A glutamate on a helix of the target, a bacterial plasmid stabilization system protein, sat where the starting nanobody's framework and first binding loop, CDR1, came together. CDR1 also reached a neighbouring strand, while CDR3 lay across the helical surface.

Target sequence: MYKIEVTKAFQEDIGRLDRKVARLVLDKAEWIAEHPEAARFPLRHMPEDLRGLHKYRAGDYRMFFWIAHERQHMVLYRVLHRSEAYRQLGL

Starting nanobody: QVQLVESGGGVVQTGDSLMLSCTVSGHIFSAATAGWFRQTPRKQREFVAAISGSDGSTIYGNSVKGRFTVSRDNAKNMVYLRMNSLKPEDTAVYFCAVILGLPRDLRRPDNYYYWGQGTQVTVSS

The two are predicted to dock like this:
Amino acid sequence: MYKIEVTKAFQEDIGRLDRKVARLVLDKAEWIAEHPEAARFPLRHMPEDLRGLHKYRAGDYRMFFWIAHERQHMVLYRVLHRSEAYRQLGL
Amino acid sequence: QVQLVESGGGVVQTGDSLMLSCTVSGHIFSAATAGWFRQTPRKQREFVAAISGSDGSTIYGNSVKGRFTVSRDNAKNMVYLRMNSLKPEDTAVYFCAVILGLPRDLRRPDNYYYWGQGTQVTVSS
Repeated sequence: MYKIEVTKAFQEDIGRLDRKVARLVLDKAEWIAEHPEAARFPLRHMPEDLRGLHKYRAGDYRMFFWIAHERQHMVLYRVLHRSEAYRQLGL
Repeated sequence: QVQLVESGGGVVQTGDSLMLSCTVSGHIFSAATAGWFRQTPRKQREFVAAISGSDGSTIYGNSVKGRFTVSRDNAKNMVYLRMNSLKPEDTAVYFCAVILGLPRDLRRPDNYYYWGQGTQVTVSS
């Protein structure tokens, strides 16, 4: 069973979302934690501090996370509107 | 899916103690803040208590301060509400709820993402 951890940045991001969007994002995160094999292909060509980062689409929002299979943890990094994701992360 | 199930409700006498439990399924519990609310049929949900996931800090509603204690066990994915010195006005359906996010007013039910179905507490005279 994978445990979900969150960064402070994720807590700030999700706190700015409408409640229904926040639940949608968290339901997607829960689904990935139940099916960690679905997170197969991390983003390519990332800087060192973002190596292994995954992106998942939740409507107009993008959820960014790491999967640490050896620890059975999923770490939620950011959740941003698609336009803001491009501005802040180039993604 | 995140699901919350309350237990421990029942019928007790004025002055009795009771402990409610809430089991939180899924993967987010250790990161989440948990709250307790209560409701009678003709009133809006009233804030009872909350316990932060980040530092374990607690806040209480004015009507229950000094009588109720909220606690959590992250290893078991459980939240508890110990209710001492119960009064007839504590009679209500008690709900647990979770939130994950900052900054939020923990006293507002509208801020919580997931809710249990509730457990009835009835305090007799």

All structures and binding changes here were computed, not measured in the lab. Each round made one or more replacements in the template, meaning the best nanobody so far.

## Round 1: I28→V + G101→L

Binder I28, in CDR1, rested against target I4 and that glutamate, E30, to which its backbone hydrogen-bonded. G101, in CDR3, grazed target Q11, I14 and G15. With I28→V + G101→L, predicted affinity was far lower, and no reliable binding arrangement emerged. Leucine may have crowded the helix, or valine may have offered too little surface, but the two effects could not be separated.

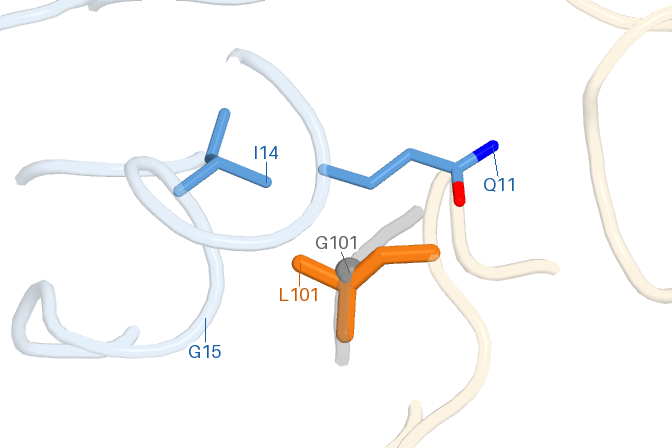
G101→L beside target Q11, I14 and G15, with the old side chain gray, the new one orange and target residues blue. Dashes in these pictures mark polar contacts in a single prediction; the description keeps to bonds found in a majority of the models.

## Round 2: G26→K

G26→K put a long, positive side chain on a CDR1 position that only brushed target E30. The variant ranked far lower and could not be placed with confidence. A nearby opposite charge does not guarantee a salt bridge, and lysine may simply have been too large here.

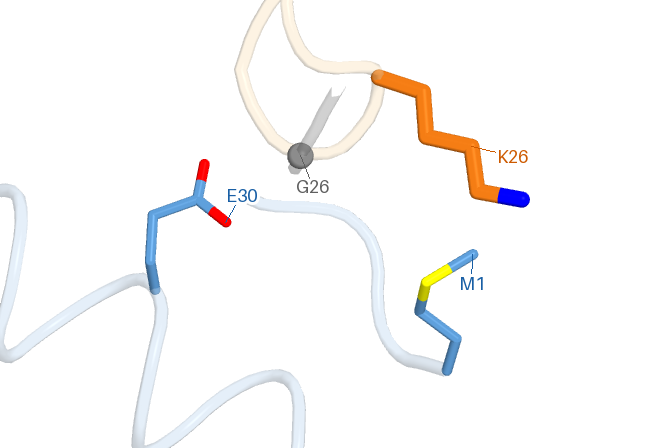
G26→K with target M1 and E30.

## Round 3: H27→K

H27→K replaced a CDR1 histidine nestled among target M1, Y2, I4, E30, A33 and E34. Its side chain hydrogen-bonded to E34 and the Y2 backbone, and its backbone to I4 and E30. The replacement was predicted to impair binding severely, leaving no dependable model of the complex. Flexible lysine probably could not reproduce the ring's shape and bonding geometry, despite the acidic neighbours.

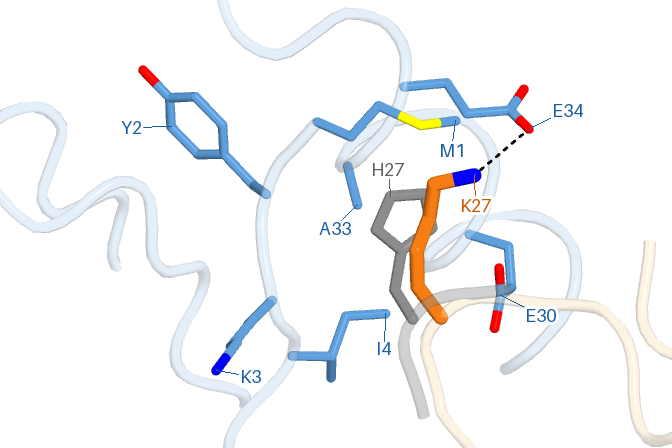
H27→K among target residues including Y2, I4, E30 and E34.

## Round 4: I28→M

Still on the starting design, I28→M exchanged the branched side chain touching target I4 and E30 for a longer, unbranched one. Predicted affinity was higher, and this variant became the template. Methionine kept those contacts and the backbone hydrogen bond to E30, and also reached target L26. That added hydrophobic contact plausibly explained the gain.

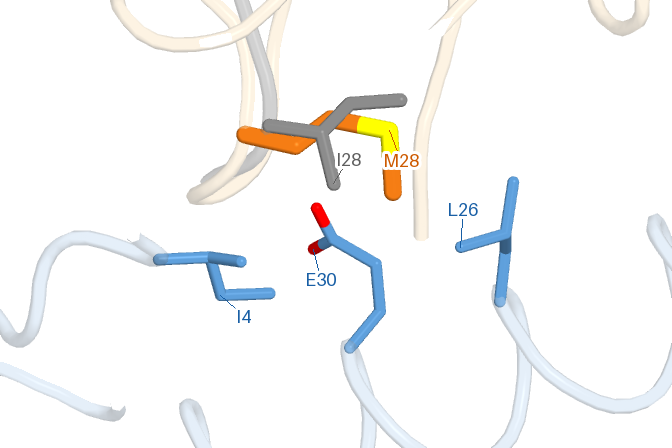
I28→M with target I4, L26 and E30.

## Round 5: M28→I + L102→R

M28→I + L102→R removed the methionine lying against target I4, L26 and E30, along with a CDR3 leucine that touched target Q11 and shared a backbone hydrogen bond with it. The pair was inferior by the score. Isoleucine lost the L26 contact, and binder L100 lost a backbone bond to Q11. R102 hydrogen-bonded to Q11 but lay against the positive target K8. Undoing the previous gain could account for the decline, with charge repulsion a possible addition.

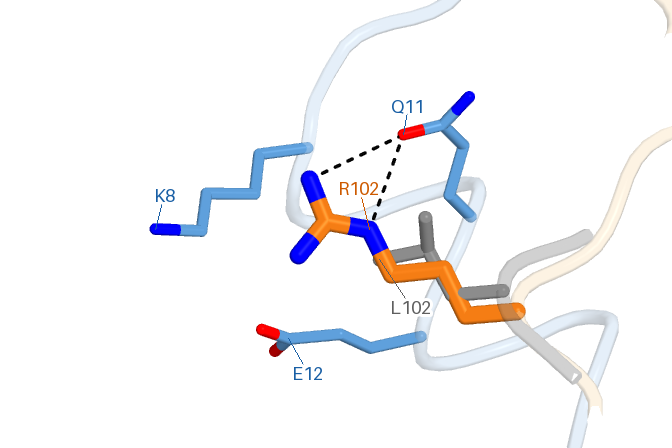
L102→R near target K8, Q11 and E12.

## Round 6: I99→G + P103→N

Neither CDR3 residue changed by I99→G + P103→N had a lasting contact with the target. Together the replacements were predicted to stabilize the complex, and both were carried forward. The new residues made no steady contact either, but binder L100 now met target F10, and binder D110 formed a salt bridge with target R19. Binder L102 gave up its backbone bond to target Q11. Adding glycine and removing proline both free the backbone, which may have let the loop settle differently.

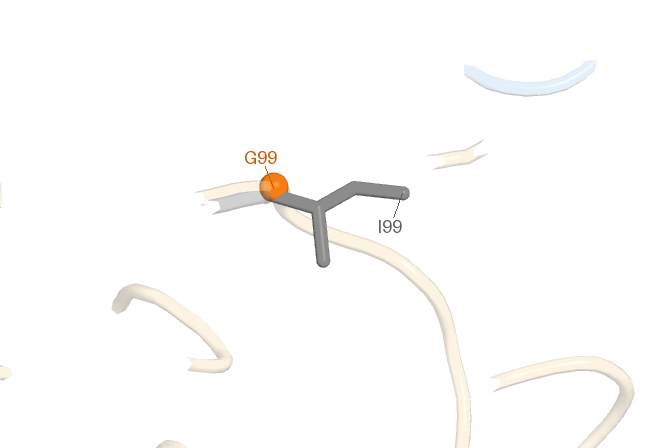
I99→G, with no target residue close enough to draw.

## Round 7: H27→V

H27→V put a small hydrophobic group in place of the ring that spanned target M1, Y2, I4, E30, A33 and E34. It ranked far below the template, with no convincing bound position. Since neither lysine nor valine could stand in, the site probably favored histidine's combination of flat shape and polar atoms.

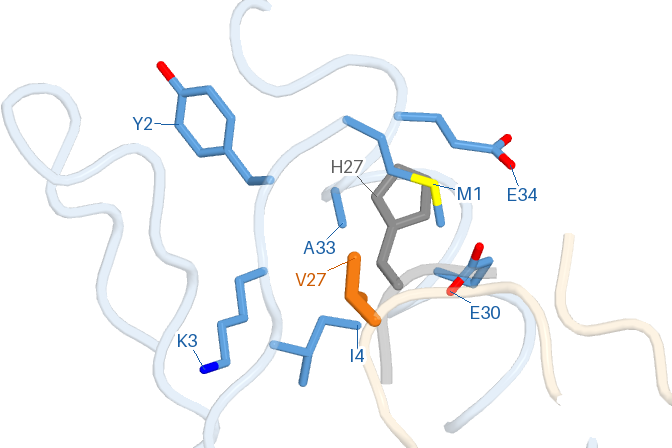
H27→V among target residues including M1, I4, E30 and A33.

## Round 8: A31→P + L100→F

A31→P + L100→F altered both loops. Binder A31 touched target V6, while L100 sat against target V6, F10 and L26 and bonded through its backbone to Q11. The combination was predicted to impair binding. P31 still touched V6, but F100 retained only L26. New contacts from binder L102 to target K8 and from binder R104 to target G15 did not compensate. The aromatic ring may have fitted this hydrophobic patch less well than leucine, although proline could also have strained CDR1.

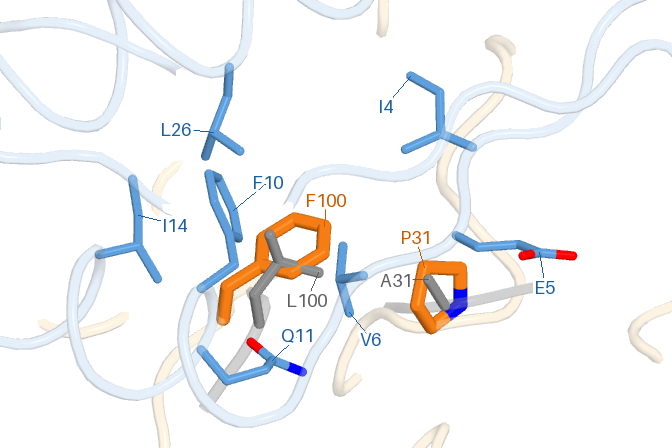
A31→P + L100→F with target residues including V6, F10, Q11 and L26.

## Round 9: L102→F + Y114→S

L102→F + Y114→S enlarged the residue touching target Q11 and shortened a CDR3 tyrosine that lay against target R23 and L26 and hydrogen-bonded to D27. Predicted affinity was much lower, and the binding geometry became uncertain. Serine keeps a hydroxyl but lacks tyrosine's reach and surface, making it a likely cause, though phenylalanine's share was unknown.

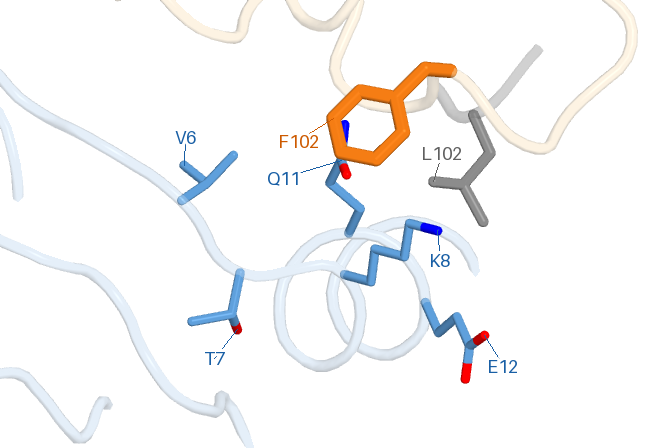
L102→F, laid onto the earlier design's pose, near target residues including K8, Q11 and E12.

## Round 10: Y113→H + Y114→R

Y113→H + Y114→R replaced adjacent tyrosines. Y113 covered target A22 and L26 and made a backbone hydrogen bond to R23, while Y114 engaged target R23, L26 and D27. The change was predicted to destabilize the complex greatly, and no trustworthy contacts could be read. Both replacements probably sacrificed hydrophobic cover over the helix, and an arginine that might pair with D27 would also have faced the positive R23.

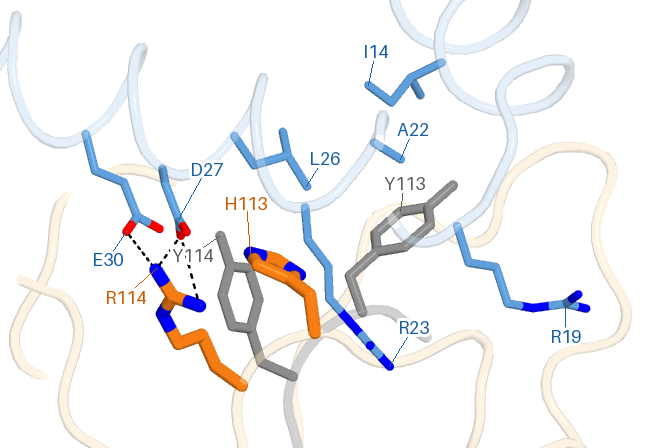
Y113→H + Y114→R with target residues including A22, R23, L26 and D27.

## Round 11: G26→A

G26→A added just a methyl group to the glycine that skimmed target E30. The variant was superior by the score and became the template. Alanine still hardly touched E30, although the distant binder Y113 gained contact with target R19. Local contacts did not explain the result. Alanine may have steadied the CDR1 backbone while fitting where lysine could not.

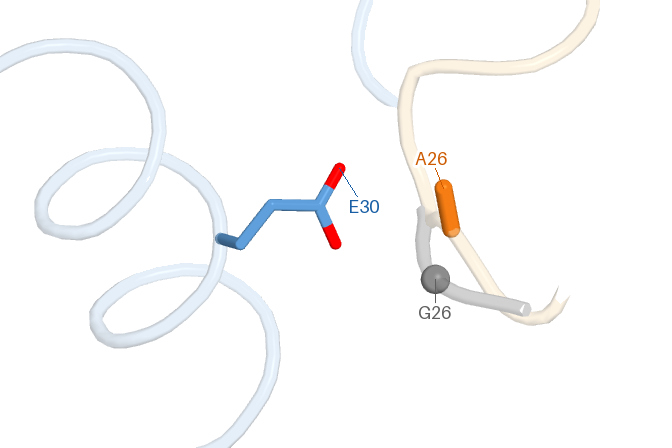
G26→A beside target E30.

## Round 12: D110→Y + Y112→E

D110→Y + Y112→E rearranged acidic and aromatic groups at two CDR3 positions that, in this template, had only glancing contact with target R19. The design ranked far lower and gave no reliable complex. Such light contacts did not account for so large a drop, so one or both original residues may have supported the loop's shape.

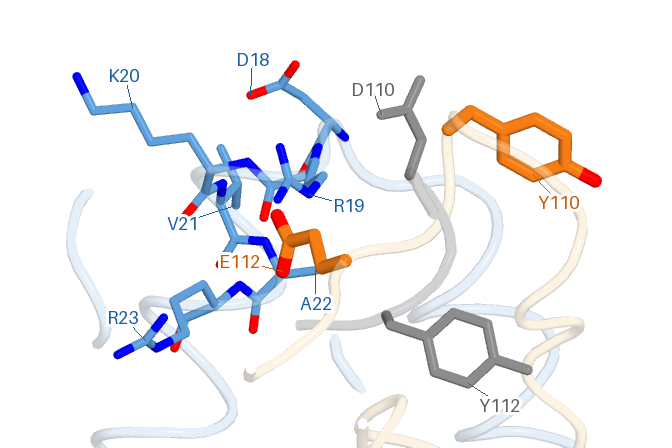
D110→Y + Y112→E, laid onto the earlier design's pose, near target residues including R19, A22 and R23.

## Round 13: Y114→Q

Y114→Q changed only the tyrosine that leaned on target R23 and L26 and hydrogen-bonded to both the side chain and backbone of D27. This alone was predicted to impair binding sharply. The nanobody could no longer be positioned with confidence. Glutamine can donate hydrogen bonds, so the loss suggested that the ring's surface and reach mattered too.

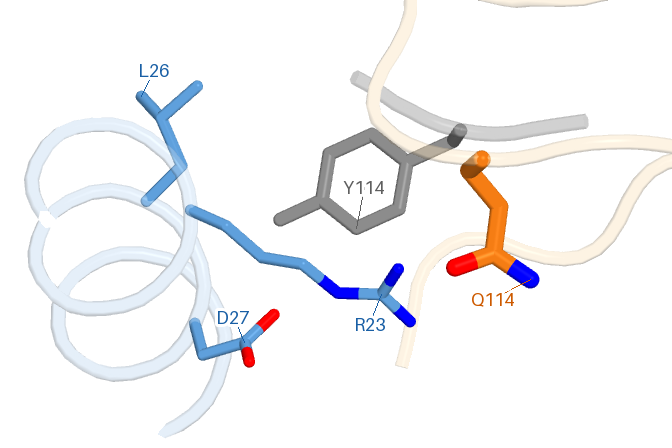
Y114→Q with target R23, L26 and D27.

## Round 14: T33→V + N111→I

T33→V + N111→I made a CDR1 position and a CDR3 position more hydrophobic, and neither had been in steady contact with the target. The pair was predicted to improve binding and entered the template. The new side chains likewise stayed off the target. Binder L102 gained a backbone bond to target Q11, while binder M28 and A31 stopped resting against target E30 and V6, respectively. These mixed shifts offered no clear explanation, though better packing within the nanobody was possible.

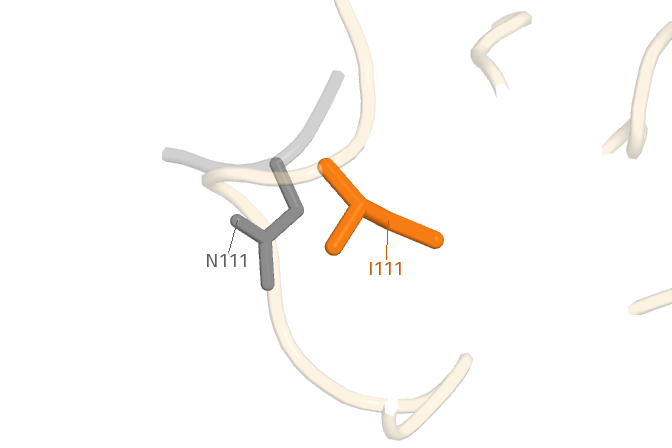
N111→I, with no target residue near enough to be shown.

## Round 15: M28→I

M28→I, this time alone, replaced a methionine that now touched target I4 and L26. Predicted affinity was essentially unchanged, and the template kept methionine. Isoleucine preserved the I4 contact and the backbone bond to target E30, and traded L26 for target V6. One hydrophobic contact apparently made up for another, suggesting that methionine's earlier advantage depended on the surrounding loops.

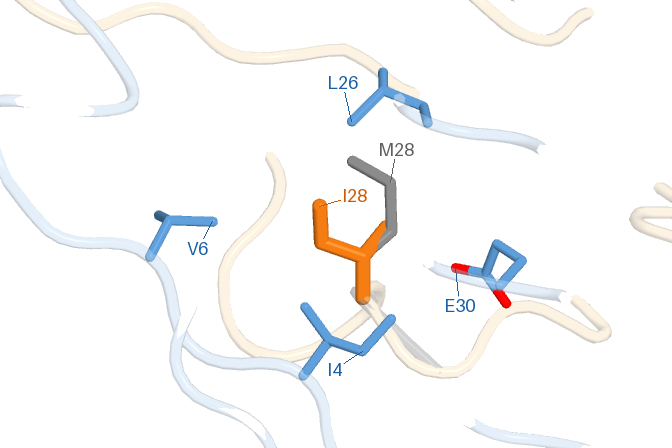
M28→I with target I4, V6, L26 and E30.

## Round 16: Y114→K

Y114→K placed a positive charge where tyrosine had hydrogen-bonded to target D27 and covered R23 and L26. It was far inferior by the score, with no credible bound arrangement. As with glutamine, the missing ring was the likely problem, and any attraction to D27 may have been offset by R23.

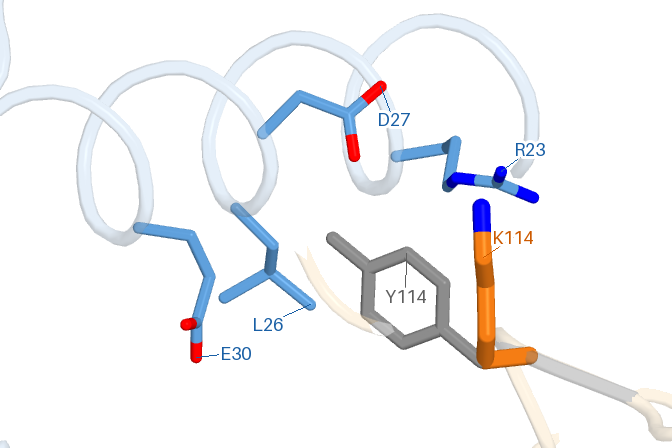
Y114→K, laid onto the earlier design's pose, with target R23, L26, D27 and E30.

## Round 17: Y113→S

Y113→S removed the ring lying over target A22 and L26, at a position whose backbone bonded to R23. The replacement was predicted to destabilize the complex substantially. Serine scarcely reached those residues, and binder L102 lost its backbone bond to target Q11. The ring therefore seemed both to cover the helix and to help seat the rest of CDR3.

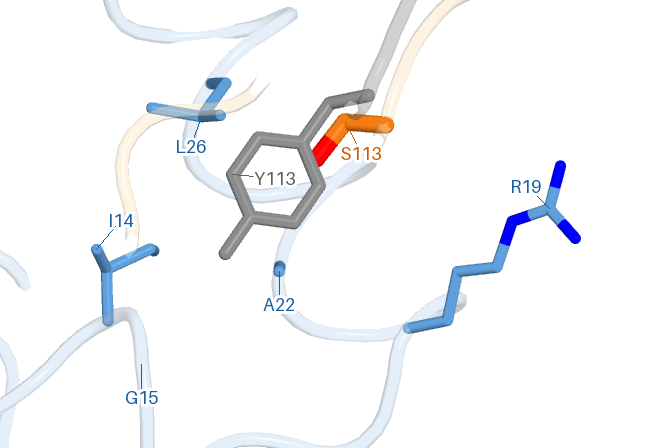
Y113→S with target residues including R19, A22 and L26.

## The resulting design

The best design was the template from round 14, which ranked far higher than the start. It carried G26→A + I28→M + T33→V + I99→G + P103→N + N111→I.

Final sequence: QVQLVESGGGVVQTGDSLMLSCTVSAHMFSAAVAGWFRQTPRKQREFVAAISGSDGSTIYGNSVKGRFTVSRDNAKNMVYLRMNSLKPEDTAVYFCAVGLGLNRDLRRPDIYYYWGQGTQVTVSS

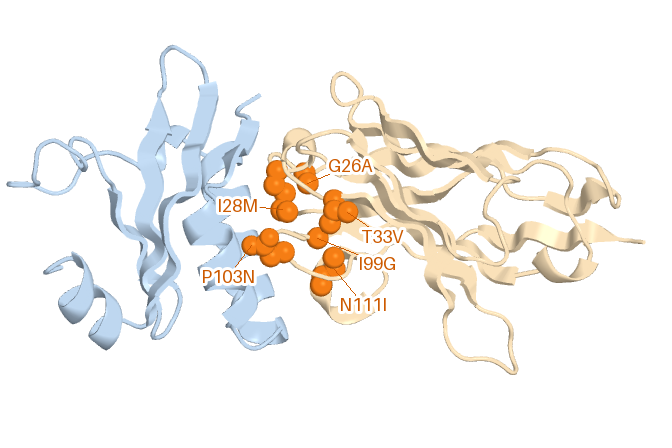
The whole final complex, with the target pale blue, the binder pale orange and side chains that differ from the start as orange spheres.

## What the predictions favored

The modelled interface rested on binder H27, fitted between the target's N-terminal residues and its E30 helix, and on binder Y113 and Y114, which covered the helix around target L26. The predictions favored histidine at binder position 27, a large ring at 113, and tyrosine at 114 to combine packing with hydrogen bonds to target D27. Methionine or isoleucine suited position 28 against target I4. Leucines at 100 and 102 served the patch around target K8, F10 and Q11, although alternatives there were tried only in pairs.

Most predicted gains came from positions with little or no target contact: alanine at 26, and the pairs G99 with N103 and V33 with I111. The predictions argued against lysine at 26, 27 or 114 despite nearby acids, against shrinking either of the two anchoring tyrosines, and against combining D110→Y with Y112→E. They favored keeping the three anchoring rings and adjusting the loops around them.